Side-chain replacements in a nanobody directed at GlcG

The target was the Glc operon protein GlcG from Gammaproteobacteria, with this sequence: MHSRPSLDAQEITALLDAALAEAGRNEWLVSIAVVDDGGHLLAFRRLPGATPSSAQIAIDKARSAALTRRPTRFFADMLSTGQPGAAFLHNVMPMPGGLPLLHEGQCLGGIAASGVRADFDEQIATAGIAALALTEQRHN

The starting nanobody, numbered sequentially rather than by an antibody scheme, was: QLQLVESGGGLVQAGGSMRLSCAASGSISGDLMGWHRQAPGKQRELVAAIIDRGTYYDDSVKGRFTISRDNTKNTVYLQMNSLKVEDTAVYYCARTKTMVRGLNYWGQGTQVTVSS

Backbone model:
Amino acid sequence: MHSRPSLDAQEITALLDAALAEAGRNEWLVSIAVVDDGGHLLAFRRLPGATPSSAQIAIDKARSAALTRRPTRFFADMLSTGQPGAAFLHNVMPMPGGLPLLHEGQCLGGIAASGVRADFDEQIATAGIAALALTEQRHN
Amino acid sequence: QLQLVESGGGLVQAGGSMRLSCAASGSISGDLMGWHRQAPGKQRELVAAIIDRGTYYDDSVKGRFTISRDNTKNTVYLQMNSLKVEDTAVYYCARTKTMVRGLNYWGQGTQVTVSS
């Protein structure tokens, strides 16, 4: 039997709420998705006014990050540095905005945003992850 | 275990600039790295964070501070421009693991004092 950690409800809520707060403070209209380590949806929000296409794109970015355990920017960089095969990799979205939720070498899932510039989408996802640092108990 | 050492703090005039460095004893690639600060009598607060190339800034420093990193040197930087007296604090480098109910790894801190 092999045990592994998974996201709990408080963590999923904290991720989504922090990402929404960052989008809100910048007046960015986006979709935000959180997925498990298998790339299946755990939480989602499309802000009113976000383009309909942003919904599936956010989910695809989050899935890509979870399944590959890499920021989706990694694959966008492959395209821009002459590796066009990145566009054909299975379960890859080669657009910045998706980040893996890693813990001590294990993947717990992914978070992503879509609907504005890709670097702003990535900023939203980063804000979600950073919120857990603000709520963690401290010890050494 | 990973150790973090801050440097670059000191005394600076308001409106000035300063660059903090945080050298890690091991690889920081893929980690959430951050800068926190603690002013006298206040709680430690997150100032900036970076994971890969995604960045986050507290509203009080956005546009004035820039977090960056150099993975080949295992070092995280905080460039602080247009410094204000209220930026006076001990600045801590931290490695923060996502979804961890446990320790962040902290440096010992470096004092930044902004005089008017």

All structures and effects described here were predicted by computation, and none was measured.

The first variant carried K97F in CDR3 and was predicted to bind worse than the starting design, which remained the template, the best design so far. Lys97 had only grazed the target's His103 and Glu104. The phenylalanine variant could not be placed reliably on the target, so the contacts did not explain the loss.

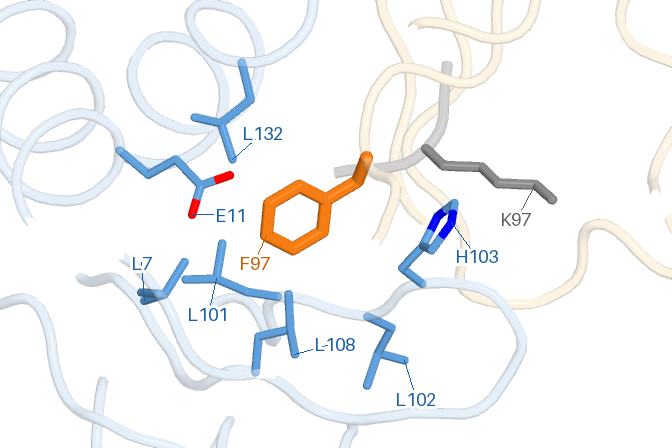
K97F is shown with target Leu101, Leu102 and His103, with the old side chain in gray, the new one in orange and target residues in blue. These views use one predicted model apiece and draw its polar contacts as dashes; some don't hold up in repeat predictions, and the text doesn't count them.

With D52S in CDR2, predicted binding was much weaker. Asp52 had rested against the target's Pro71, close to the like charge of Glu122. Removing that repulsion might have seemed helpful, but the serine variant had no dependable binding geometry. The size or charge of aspartate apparently contributed more than the repulsion cost.

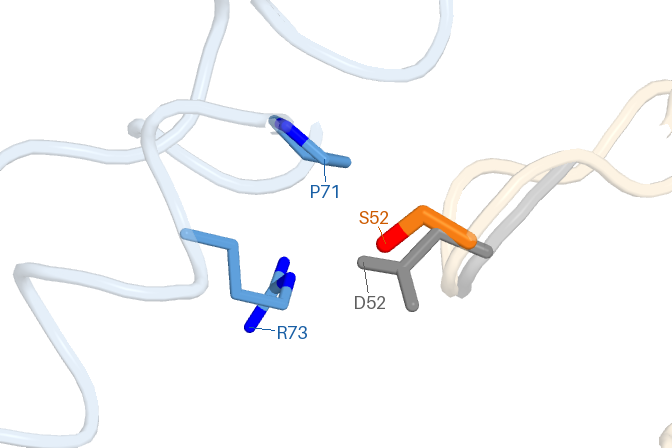
D52S is shown beside target Pro71 and Arg73.

The double replacement R53K+G54P, also in CDR2, weakened predicted binding. Arg53 had formed a salt bridge with the target's Asp77 and lain against Arg73 despite their shared positive charge, while Gly54 had lightly touched target Glu122 and Thr126. The new contacts could not be established. Lysine lacks arginine's flat guanidinium group, and proline restricts the backbone and removes its amide hydrogen, so either could have been responsible.

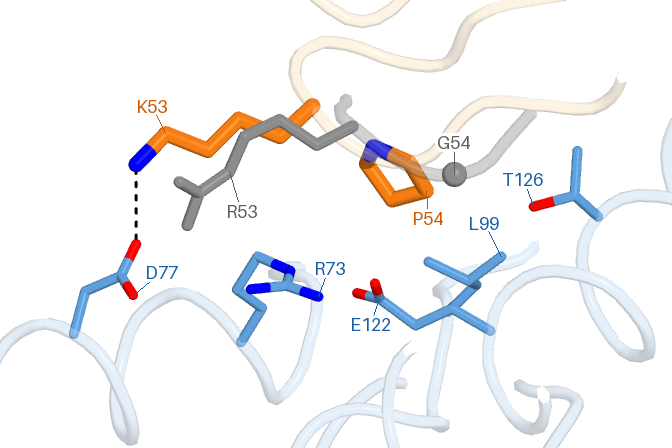
R53K+G54P is shown with target Arg73, Asp77, Glu122 and Thr126.

The variant Y56P+V100L, altered in both CDR2 and CDR3, was predicted to bind better and became the template. Tyr56 had contacted the target's Glu22 and Ala127, whereas proline lay along a helix, against Gln123, Thr126 and Ala127. Val100 had scarcely reached target Glu136, whereas leucine settled among the nonpolar side chains of Leu101, Leu108 and Leu132.

Nearby, binder Ile51 gained contact with target Ile129, and the backbones of Arg53 and Gly54 formed hydrogen bonds to target Glu122 and Thr126, respectively. The binder gave up the contacts of its Arg44 with Arg138 and its Asp52 with Pro71, along with the salt bridge from its Lys62 to Glu22. Both new side chains plausibly improved the fit, but this variant could not divide the credit between them.

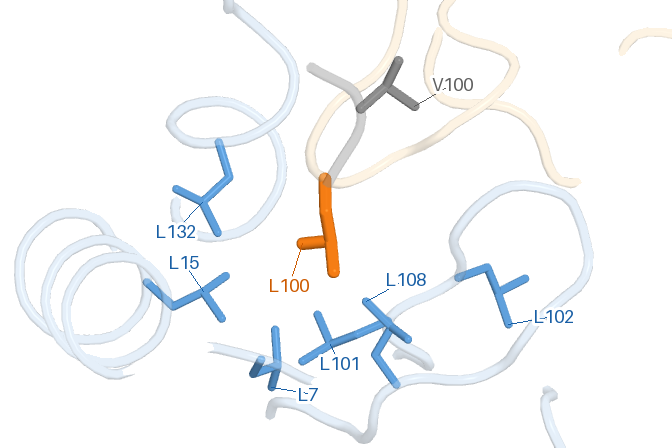
V100L is shown among target Leu101, Leu108 and Leu132, with the old binder superimposed on the new pose.

N104Q in CDR3 strengthened predicted binding and was carried forward. Asn104 had made only glancing contact with the target's Ala133, Leu134, Gln137 and Arg138. Glutamine rested against target Thr135, suggesting that its additional methylene let the same amide chemistry reach the surface more fully.

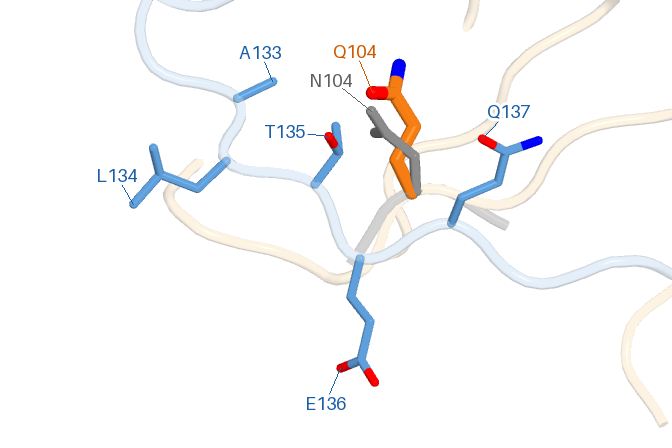
N104Q is shown beside the target segment from Ala133 to Gln137.

At the neighboring position, the L103R variant was predicted to bind better, and it became the template in turn. Leu103 had lain against the target's Glu136, while arginine merely brushed His139. Elsewhere, target Arg25 gained a hydrogen bond from the backbone of binder Tyr57 and exchanged its packing against binder Asp59 for a salt bridge, although it also came near the like charge of binder Lys62. The local contacts offered no clear explanation, and a small shift of the whole nanobody may have contributed.

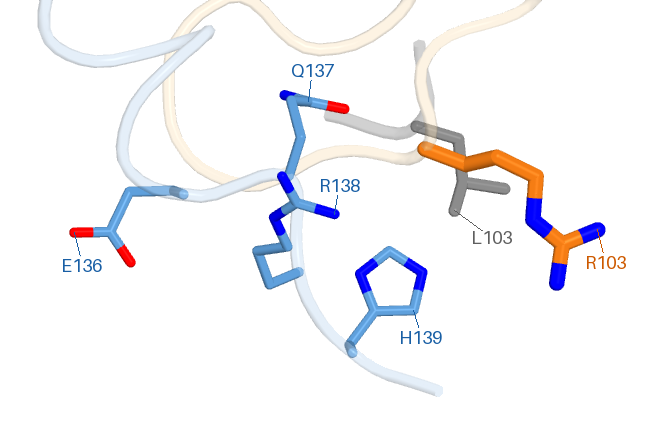
L103R is shown with target Glu136, Gln137, Arg138 and His139.

Predicted binding was stronger with G30L in CDR1, and this replacement was also kept. Gly30 had made no consistent contact, but leucine reached the target's Pro71 and Leu102. Binder Asp52 regained its contact with Pro71, and binder Arg101 gained packing against Leu108 and a backbone hydrogen bond to Glu136. The likely benefit was the covering of nonpolar surface that glycine, with no side chain, could not reach.

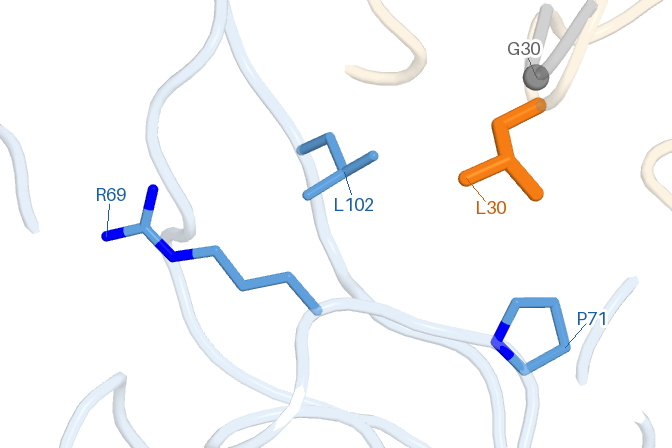
G30L is shown with target Arg69, Pro71 and Leu102.

S29F, one residue earlier in CDR1, left predicted binding essentially unchanged. Neither serine nor phenylalanine made lasting contact with the target, and the template kept Ser29. Added hydrophobic bulk evidently offered little where it met no partner surface.

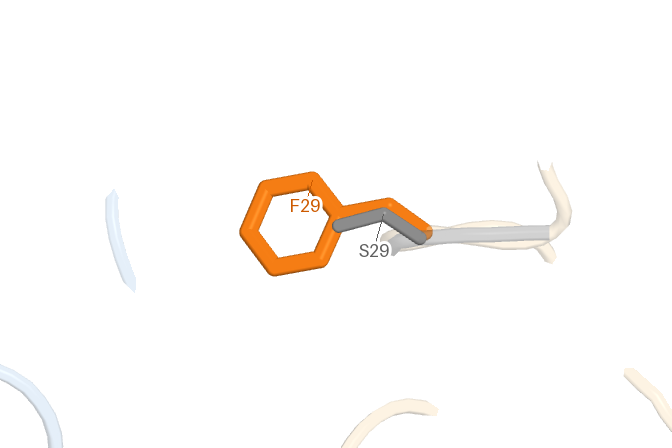
S29F is shown with no target residue close enough to be drawn.

The Q104T variant was predicted to bind worse. In the template as it now stood, Gln104 lay against the target's Gln137 and made a backbone hydrogen bond to it. Threonine preserved the packing but not the bond. Binder Leu100 also lost contact with target Leu101, and the backbone of Arg101 lost its bond to target Glu136. Since glutamine had outperformed both asparagine and threonine, its length probably helped to seat this part of CDR3.

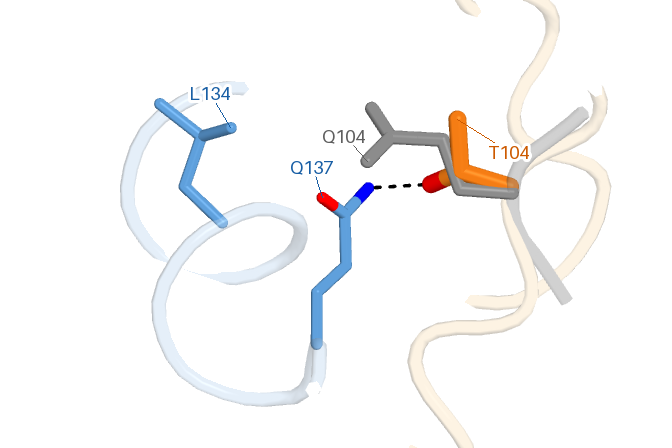
Q104T is shown beside target Leu134 and Gln137.

P56Y restored the original CDR2 residue and made predicted binding much weaker. Proline had contacted the target's Gln123, Thr126 and Ala127, while tyrosine lay farther along the helix, on Ala127 and Ala130. Binder Leu32 lost its own contact with Ala130, and the backbones of Arg53 and Gly54 lost their hydrogen bonds to target Glu122. Renewed framework contacts, from Asp59 to target Arg25 and from Lys62 to target Glu22, did not compensate. This variant isolated the value of Pro56, whose compact, rigid ring probably held the loop close to the helix.

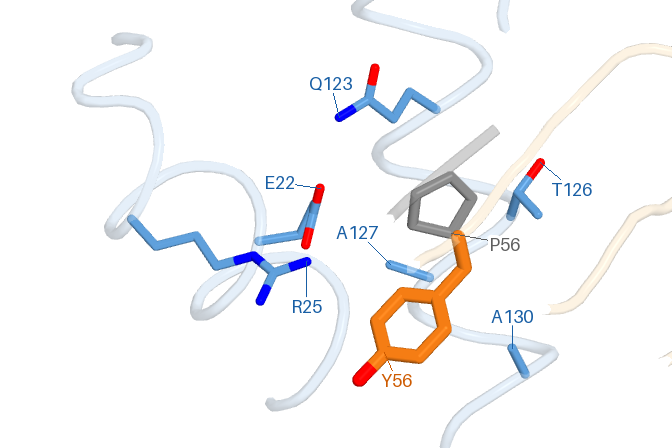
P56Y is shown with target Gln123, Thr126, Ala127 and Ala130.

With G54Q, the nanobody was predicted to bind far worse. The backbone of Gly54 had been hydrogen bonded to the target's Glu122 and Thr126, and no reliable arrangement emerged for the glutamine variant. So close an approach to a helix probably left no room for a side chain, or required a backbone conformation that glycine adopts most easily.

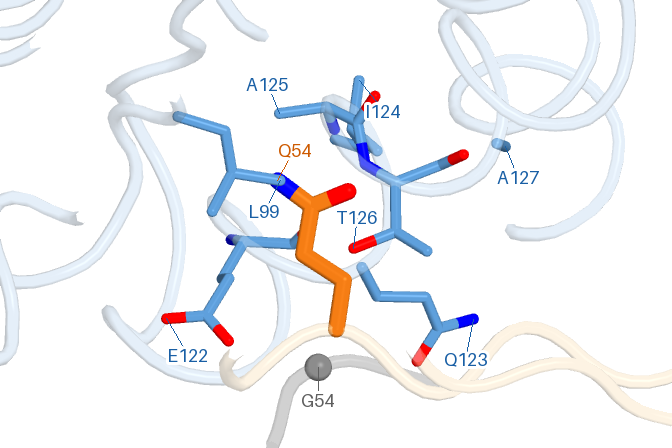
G54Q is shown near target Glu122 and Thr126, with the variant superimposed on the template's pose.

D52W greatly weakened predicted binding. By this stage Asp52 formed a salt bridge with the target's Arg73, besides touching Pro71 and lying near Glu122. The position of the tryptophan variant on the target was uncertain. Because small serine and bulky tryptophan had both fared badly, excess size alone was an unlikely explanation, and the site appeared to favor a short, negatively charged side chain.

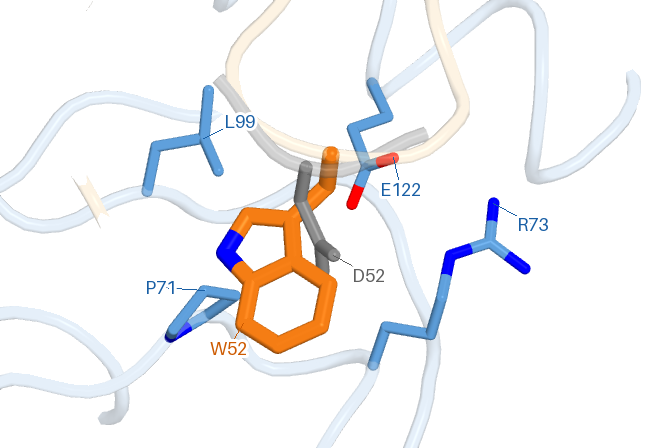
D52W is shown with target Pro71, Arg73, Leu99 and Glu122.

For L32A in CDR1, predicted binding was far weaker than for the template. Leu32 had rested on the target's Ala130, and the alanine variant gave no trustworthy model of the complex. A small residue on a helix leaves room for a larger nonpolar partner, and alanine was presumably too short to fill that space.

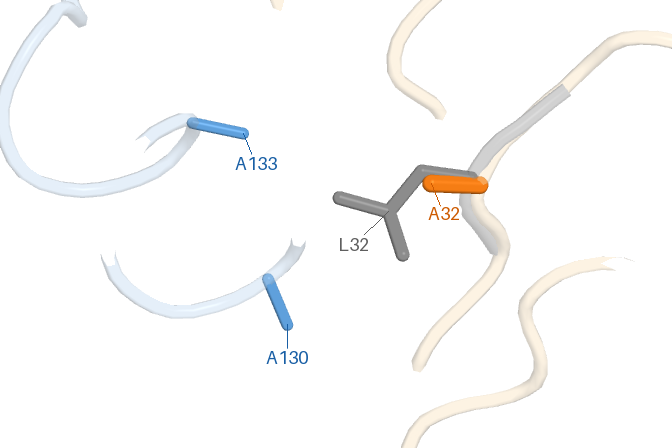
L32A is shown beside target Ala130 and Ala133, with the variant superimposed on the template's pose.

The R101K variant, changed in CDR3, was predicted to bind worse. Arg101 had formed a salt bridge with the target's Glu11, donated a hydrogen bond to the backbone of Ser6 and lain against His103 and Leu108, while its own backbone bonded to Glu136. Lysine retained only the salt bridge. Positive charge therefore seemed to account for just part of arginine's contribution.

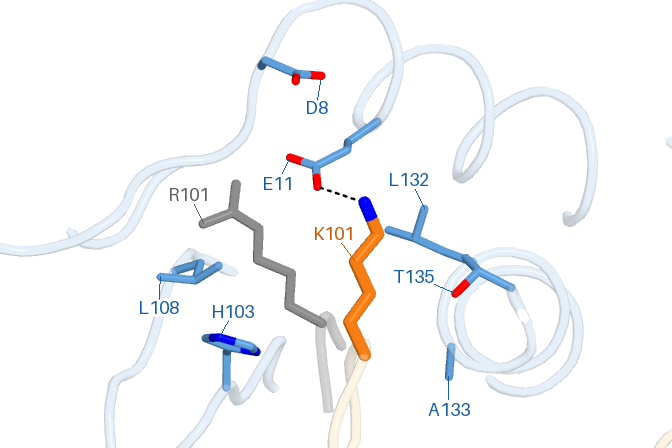
R101K is shown with target Glu11, His103 and Leu108.

At the same position, R101L made predicted binding much weaker. Leucine contacted the target's His103, Leu108 and Glu136 and made a backbone hydrogen bond to His103, but the links to Glu11 and Ser6 were gone. Binder Thr98 lost contact with target His103 and Glu104, as did Asp52 with target Pro71, while Asp59 gained packing against target Arg25. Taken with the lysine result, this suggested that both charge and packing mattered here, and that losing the charge cost more.

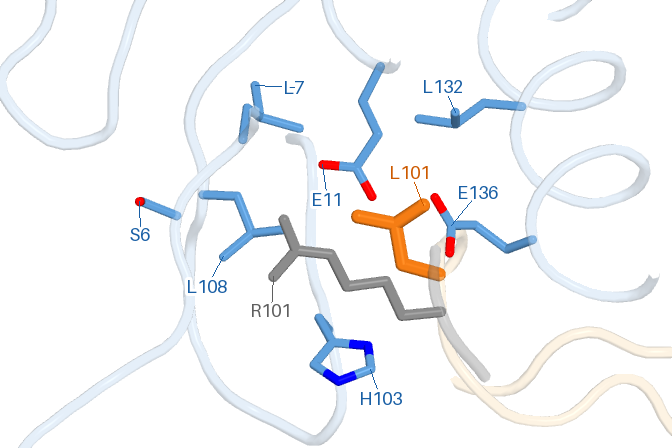
R101L is shown with target Ser6, Glu11, His103, Leu108 and Glu136.

The combination G54Y+L100I was predicted to bind far worse. In the template, Gly54 bonded to the target's Glu122 and Thr126. Leu100 sat among target Leu101, Leu108, Leu132 and Ala133, with its backbone hydrogen bonded to His103 and to the backbone of Leu102. The variant could not be positioned with confidence. Tyrosine may have crowded the helix, as proposed for glutamine, and the branching of isoleucine near the backbone may have altered the fit of CDR3, but their effects could not be separated.

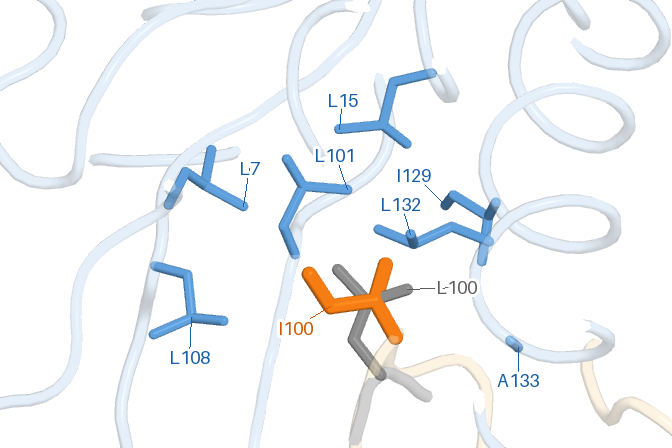
L100I is shown among target Leu101, Leu108, Leu132 and Ala133.

The best design overall carried G30L+Y56P+V100L+L103R+N104Q. It was predicted to bind far better than the starting nanobody, and its interface was modelled with confidence.

Its sequence was: QLQLVESGGGLVQAGGSMRLSCAASGSISLDLMGWHRQAPGKQRELVAAIIDRGTPYDDSVKGRFTISRDNTKNTVYLQMNSLKVEDTAVYYCARTKTMLRGRQYWGQGTQVTVSS

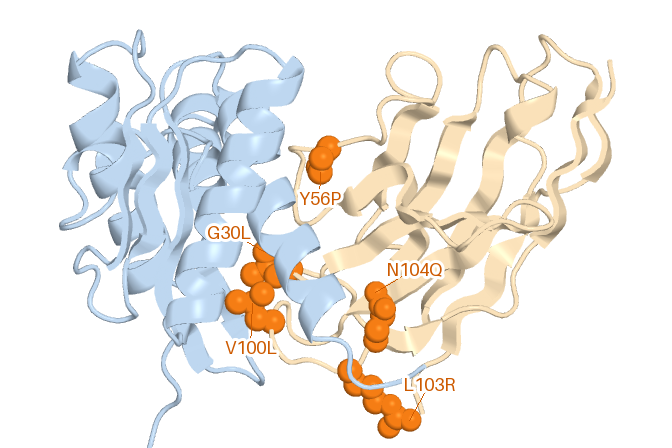
The whole final complex is shown with the target in pale blue, the binder in pale orange and the side chains that differ from the start as orange spheres.

Taken together, the predictions favored a binder whose CDR2 lay close along the target helix bearing Glu122 and Thr126, with glycine at position 54, proline at 56 and nonpolar Ile51 alongside. Asp52 and Arg53 supplied charges complementary to the target's Arg73 and Asp77. In CDR1, leucines were favored at positions 30 and 32, the former covering target Pro71 and Leu102 and the latter Ala130.

In CDR3, the predictions favored arginine at 101, which combined a salt bridge to target Glu11 with packing and hydrogen bonding, and glutamine at 104. Leu100 occupied the target's leucine-rich patch, although it was never changed alone. Lysine at 97 and arginine at 103 were preferred for reasons the contacts left unclear. The predictions argued against larger residues at 54 and 56, shortened side chains at 32 and 104, and removal of the charge at 52 or 101, and they showed no gain from hydrophobic bulk that did not reach the target.